# Tuning a nanobody against a bacterial DUF2479 protein

A phenylalanine sits in a loop of this bacterial DUF2479 domain-containing protein, its aromatic ring not far from a proline and several glutamates. That patch is the site for a 113-residue nanobody, whose starting design has no reliable modelled pose. All structures and outcomes here are a model's predictions, plausible but untested by experiment.

Target sequence: MVDRIKLVQNDTGPQIRVVLSDQVTGNPIDLTGATVTLNFREVDGTTALFSRLAFINPEYAPSGIAYIEWEPGDLDVPAGDYEGEIEVVNATGARETIYEKLRFRVREEIA

Starting nanobody: QVQLQESGGGLVQPGGSLRLSCAASGTSISSYQMGWYRQAPGKERELVASINSNGRTGYAESVEGRFTISRDNVKNTLYLQMNSLKPEDTAMYYCRDMEKMSWGQGTQVTVSS

This is the structural model for those sequences.
Amino acid sequence: MVDRIKLVQNDTGPQIRVVLSDQVTGNPIDLTGATVTLNFREVDGTTALFSRLAFINPEYAPSGIAYIEWEPGDLDVPAGDYEGEIEVVNATGARETIYEKLRFRVREEIA
Amino acid sequence: QVQLQESGGGLVQPGGSLRLSCAASGTSISSYQMGWYRQAPGKERELVASINSNGRTGYAESVEGRFTISRDNVKNTLYLQMNSLKPEDTAMYYCRDMEKMSWGQGTQVTVSS
């Protein structure tokens, strides 16, 4: 179980490294030629607050590694719990949703 | 409608350099992750360089240290500077807007004595 990822309101600096694996085999998903999208929403929500394309470094793509980076405004959200659903679209256009969701906790920015 | 047009390919000797360009319209390249791919005859298309909206870059191991991806947001143009070219770099090179699944037409790079 991945623990809840801790975030601060309005941060853009933290990078989150994710390792994507085939649920059945445990082998890394080859991300060469793929795109990886995070759909970020409130827990219990029905609609993503935003969708963010993960960074694909070609050196690590065969190992199932992608990097989630935040744009200005992404974390301009109330403090609370959030979840992320990851979608992978491979080079041929086939779409896969990663079953296990990421879990986030956003705390208030003091300054 | 996103449109991507590559240019700058050609015939070059080993050790030489080329700069590829990809002119974009219908999108702002600064807002999306862009990539350069290549495809040699009989091989799969491979991602060789990427750049995201924050300017972070990544390279395939086979080109690390020799290729540099960059962009000019004023001209809305993506570049691939290719140095120390090898015969193994011979391929059709494509730029791609990775969020929109859009491809250019490609530009041929041939490295031969």

Numbering runs sequentially along each chain and follows no antibody scheme. Mutations are always in the nanobody, and each variant is compared with the current lead, the best design so far.

## p.Met98Glu

What happens when methionine in CDR3 becomes an acid?

Result: The variant is predicted to bind better and becomes the current lead. Met98 had no dependable pose to inspect, while Glu98 only grazes the target's Thr35 and Leu53. Such light contact does not explain the gain.

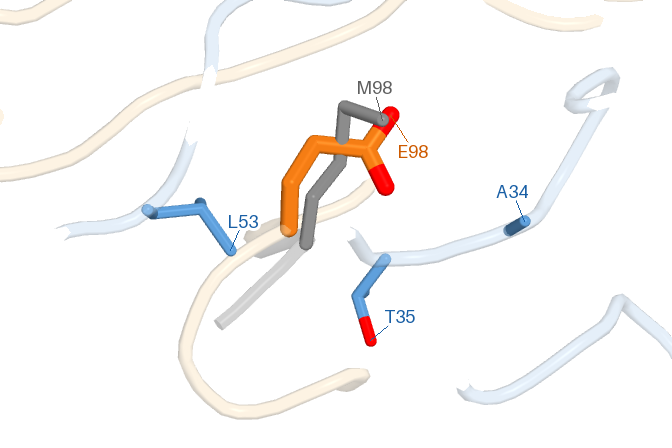
p.Met98Glu near target Ala34, Thr35 and Leu53, with the old side chain gray, the new one orange and target residues blue. In every panel, a dashed line is a polar contact in that particular model; only those that persist from model to model count as bonds in the text.

## p.Arg56His

Can histidine stand in for arginine in CDR2?

Result: Predicted binding is about the same, and the lead stays. Arg56 lies against the target's Phe55 and Glu69 and forms a salt bridge with the latter. His56 offers a hydrogen bond to Glu69 instead, which apparently suffices.

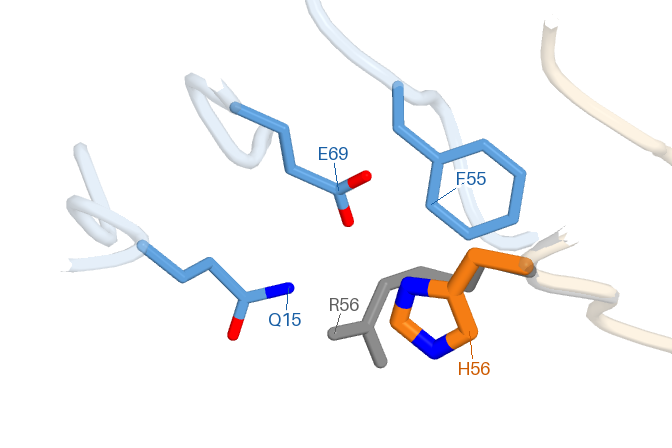
p.Arg56His with target Gln15, Phe55 and Glu69.

## p.Tyr59Asn

Does CDR2 need an aromatic ring at position 59?

Result: The prediction hardly moves, so Tyr59 remains. Both residues make a backbone-to-backbone hydrogen bond with the target's Glu59, a link that does not use the side chain.

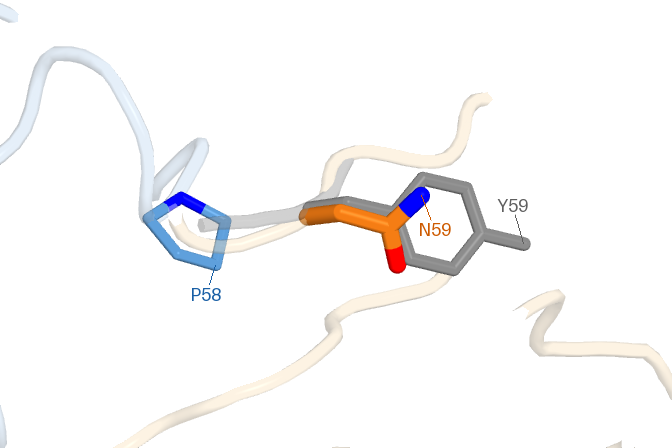
p.Tyr59Asn with target Pro58.

## p.Asn52Tyr and p.Arg96His

How does the design respond to new rings in CDR2 and CDR3?

Result: The pair brings a large predicted loss and is dropped. In the lead, Asn52 rests on the target's Phe55 and hydrogen-bonds to Glu69, while Arg96 hydrogen-bonds to the backbone of target Gly33. The variant has no reliable pose. Tyrosine may be too bulky or histidine too short, but their effects cannot be separated.

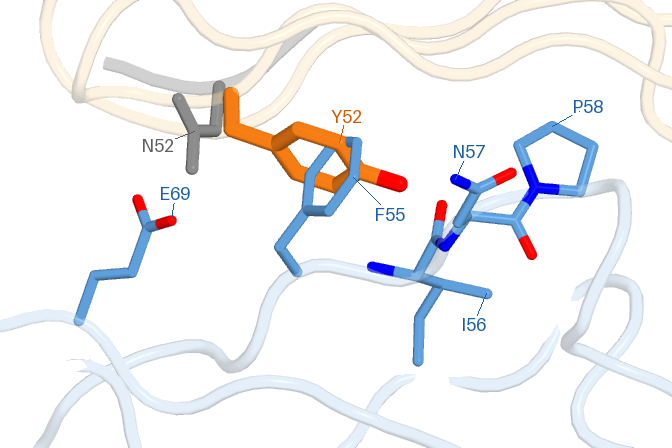
p.Asn52Tyr laid onto the earlier design's pose, with target Phe55 to Pro58 and Glu69.

## p.Gly58Gln

What does adding a side chain at CDR2 position 58 do?

Result: This variant is predicted to bind far worse and is discarded. Gly58 brushes the target's Phe55, Asn57 and Pro58, but with Gln58 the model cannot place the nanobody confidently. Glycine probably permits a close approach, or a backbone shape, that glutamine prevents.

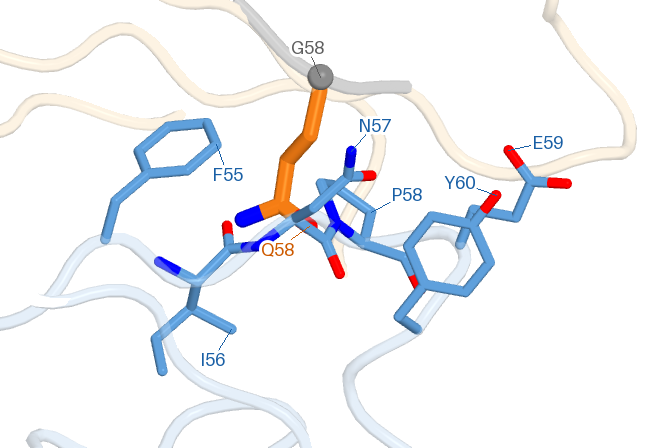
p.Gly58Gln laid onto the earlier design's pose, with target Phe55 to Tyr60.

## p.Met101Arg

How does arginine compare with methionine at CDR3 position 101?

Result: It gives a predicted gain, making this the current lead. Met101 sits against the target's Thr35 and Val89. Arg101 keeps that packing and adds hydrogen bonds to Thr35 and the backbone of Val89 and Asn90. Its long stem and polar tip seem to suit these strands, even though nanobody Glu61 now lies near the like-charged target Glu59.

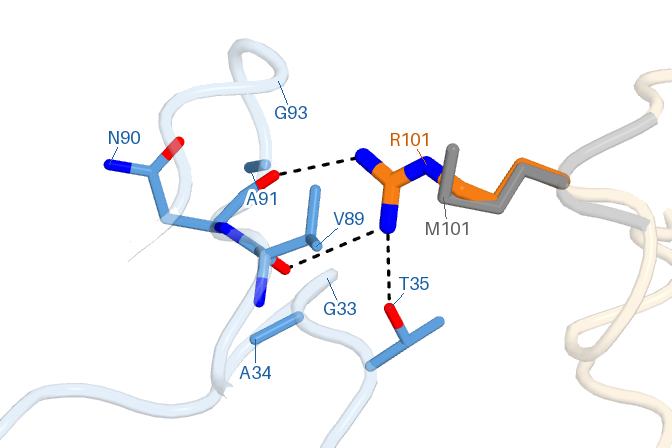
p.Met101Arg with target Gly33 to Thr35, Val89 to Ala91, and Gly93.

## p.Glu98Phe

What about an aromatic side chain at CDR3 position 98?

Result: The variant is predicted to bind worse, so Glu98 stays. Where glutamate only skimmed target Thr35 and Leu53, Phe98 presses against Thr35 and Ile56. However, nanobody Arg101 loses its hydrogen bond to target Val89, and framework Tyr37 trades packing on target Gly33 for a hydrogen bond to the Thr32 backbone. These shifts may outweigh both the added packing and Glu61's move away from target Glu59.

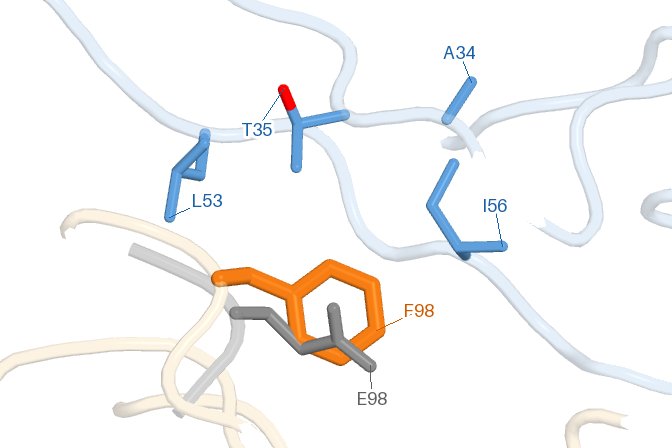
p.Glu98Phe with target Ala34, Thr35, Leu53 and Ile56.

## p.Gly58Arg and p.Tyr59Arg

How do neighboring arginines fare in CDR2?

Result: Predicted binding falls sharply, and the lead is unchanged. No trustworthy pose remains to replace Gly58's light contact with target Phe55, Asn57 and Pro58, or Tyr59's backbone bond to target Glu59. The glutamine variant makes position 58 the likelier cause, though Arg59 may contribute.

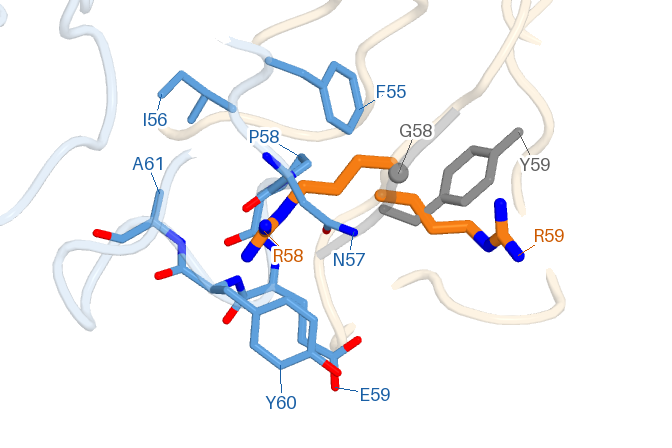
p.Gly58Arg and p.Tyr59Arg laid onto the earlier design's pose, with target Phe55 to Ala61.

## p.Tyr32Asn and p.Thr57Ile

What follows from a smaller residue in CDR1 and a greasier one in CDR2?

Result: Together they are predicted to bind better, and both enter the current lead. Neither Tyr32 nor Asn32 touches the target consistently, and Ile57 grazes target Phe55 just as Thr57 did. Nanobody Tyr59 even loses its backbone bond to target Glu59. The contacts leave the gain unexplained, and neither mutation can be credited alone.

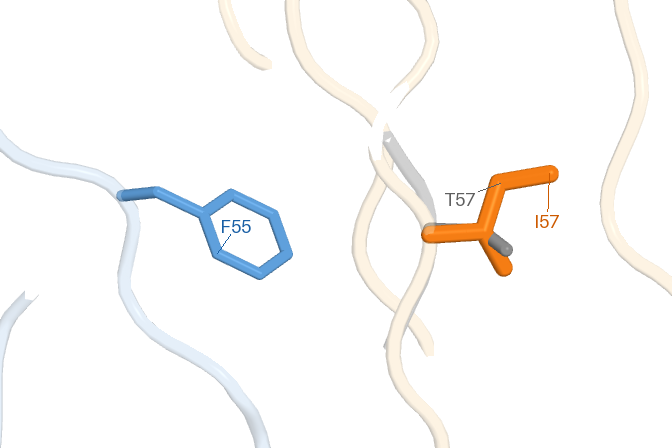
p.Thr57Ile with target Phe55.

## p.Arg56Gln

Can glutamine take arginine's place at CDR2 position 56?

Result: The swap is a predicted loss and is not kept. Gln56 still rests on target Phe55, but it hydrogen-bonds to Gln15 and gives up the salt bridge with Glu69. Nanobody Glu61 also leaves the vicinity of target Glu59. Since histidine kept a bond to Glu69 and was tolerated, a polar link to that acid seems to be what counts.

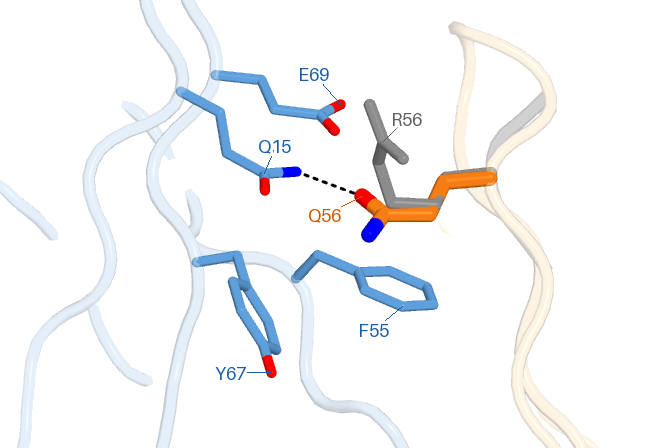
p.Arg56Gln with target Gln15, Phe55, Tyr67 and Glu69.

## p.Glu99Asp

Does the length of the acid at CDR3 position 99 matter?

Result: There is no clear predicted change, and Glu99 is retained. Either side chain lies against the target's Leu53. Nanobody Arg101 ends up near the like-charged target Arg95, at no evident net cost.

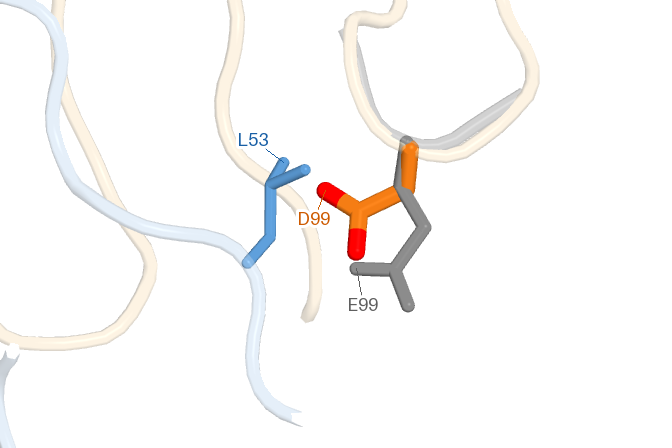
p.Glu99Asp with target Leu53.

## p.Ser50Gly

What happens when CDR2 serine is trimmed to glycine?

Result: A large predicted loss keeps this mutation out of the lead. Ser50 nestles against target Phe55 and Pro58 and hydrogen-bonds to the Ile56 backbone. Gly50 makes only faint contact and lacks that bond, and nanobody Gln33 loses its own bond to Ile56. Tyr59 regains its backbone link to target Glu59, apparently too little to compensate. The small hydroxyl group likely anchors this loop of the target.

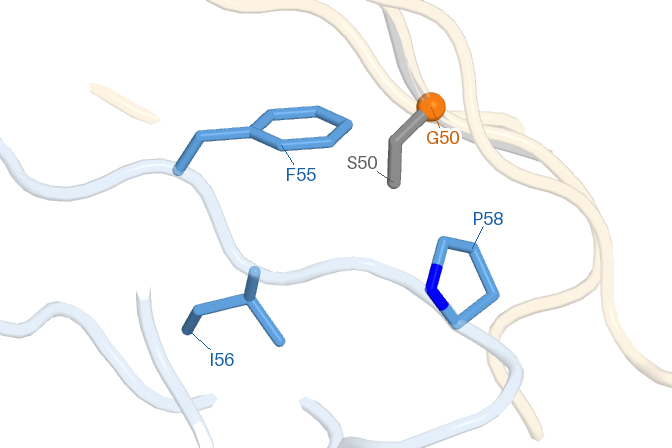
p.Ser50Gly with target Phe55, Ile56 and Pro58.

## p.Ile51Leu

Does side-chain branching matter at CDR2 position 51?

Result: The two designs are predicted to bind about equally, so Ile51 stays. Both isomers only skim target Phe55, which probably leaves little for their shapes to influence.

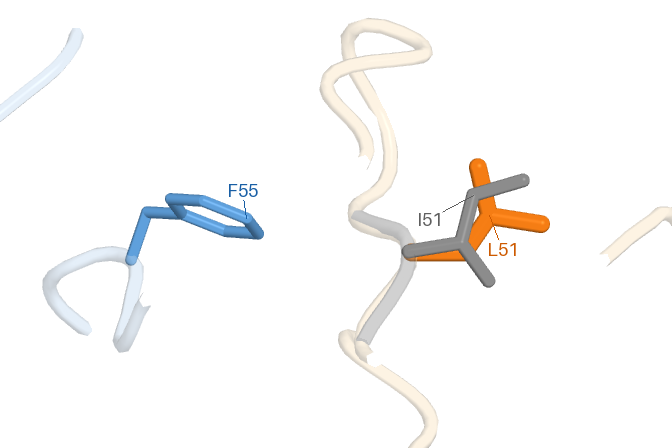
p.Ile51Leu with target Phe55.

## p.Gly58Val and p.Glu98Leu

How do hydrophobic residues at these CDR2 and CDR3 positions work out?

Result: The combination is predicted to bind far worse and is set aside. The lead's Gly58 lightly meets target Phe55, Asn57 and Pro58, and Glu98 grazes Thr35 and Leu53, but the variant has no dependable pose. Earlier variants cast suspicion on both mutations, so either could be responsible.

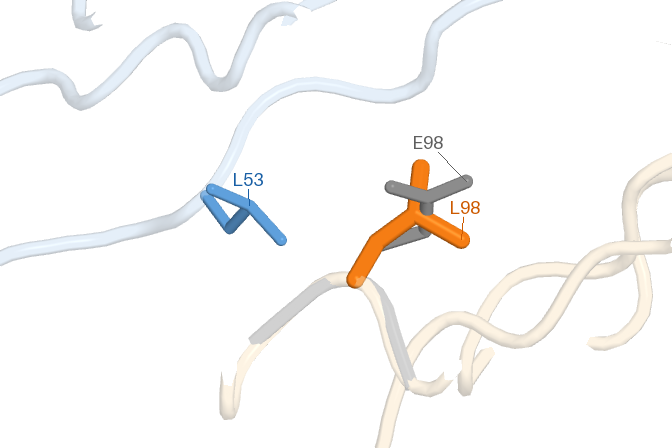
p.Glu98Leu laid onto the earlier design's pose, with target Leu53.

## p.Asn54Arg

What does a long, positive side chain do at CDR2 position 54?

Result: Predicted binding holds level, and the lead keeps Asn54. Asparagine hydrogen-bonds to target Glu69, whereas arginine reaches the backbone of target Thr12 and Trp70. The exchange of polar partners appears roughly even.

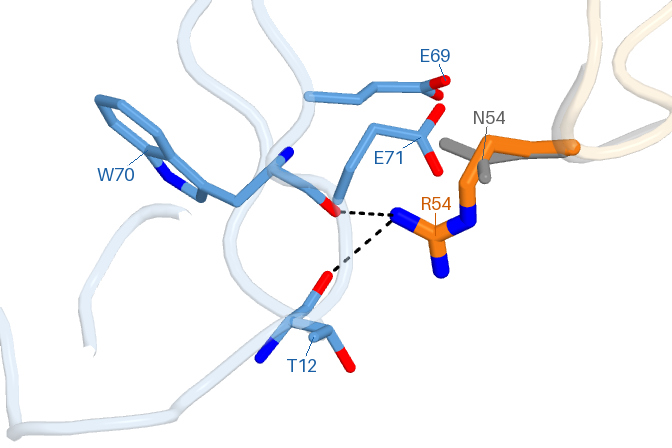
p.Asn54Arg with target Thr12, Glu69, Trp70 and Glu71.

## p.Glu98Ile

How does a compact, branched side chain fare at CDR3 position 98?

Result: It comes out as a predicted loss, leaving Glu98 in place. Ile98 brushes target Ala34 and Thr35 rather than Thr35 and Leu53, and nanobody Tyr37 loses contact with target Gly33, as it did with Phe98. Every hydrophobic residue seen here does worse than glutamate, suggesting that this lightly contacting position prefers a polar or charged group.

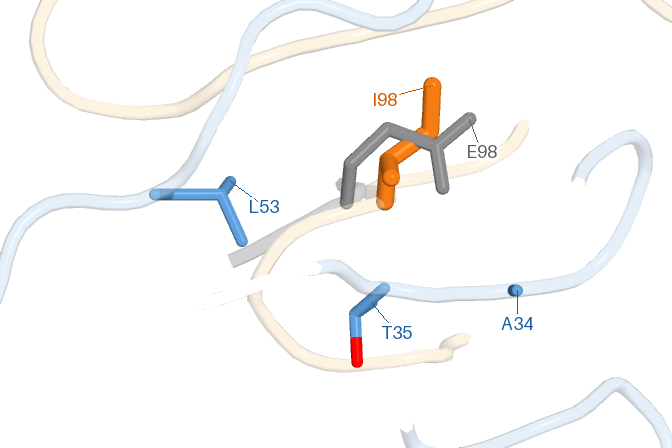
p.Glu98Ile with target Ala34, Thr35 and Leu53.

## What this target wants from a binder

The best design carries p.Tyr32Asn, p.Thr57Ile, p.Met98Glu and p.Met101Arg. It is predicted to bind far better than the start, with a moderately confident interface.

Final nanobody: QVQLQESGGGLVQPGGSLRLSCAASGTSISSNQMGWYRQAPGKERELVASINSNGRIGYAESVEGRFTISRDNVKNTLYLQMNSLKPEDTAMYYCRDEEKRSWGQGTQVTVSS

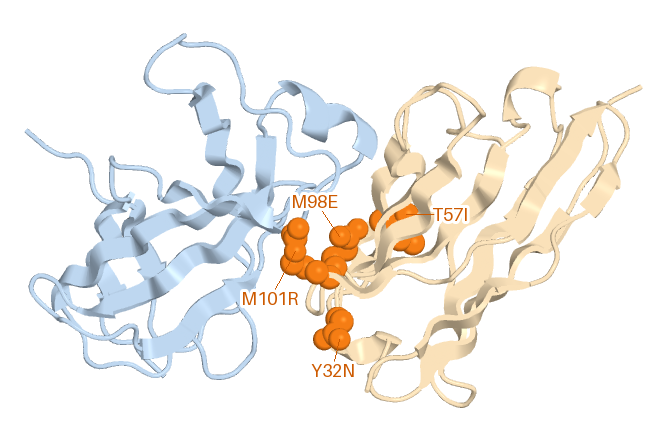
The whole final complex, with the target pale blue, the nanobody pale orange and side chains that differ from the start as orange spheres.

The predictions favor surrounding the target's Phe55 with nanobody Gln33, Ser50, Asn52 and Arg56. Gln33 and the small, polar Ser50 also hydrogen-bond to the nearby target backbone. Target Glu69 takes polar partners at nanobody positions 52, 54 and 56, while Ser53 bonds to target Glu71.

In CDR3, the model favors glutamate at 98 and arginine at 101, which combines packing with hydrogen bonds around target Thr35 and Val89. Arg96 and framework Tyr37 meet target Gly33, though neither was tested alone. Positions 51, 54, 59 and 99 each tolerate the single substitution tried.

The predictions argue against replacing Gly58, removing Ser50's side chain, breaking position 56's link to target Glu69, or putting a hydrophobic residue at 98.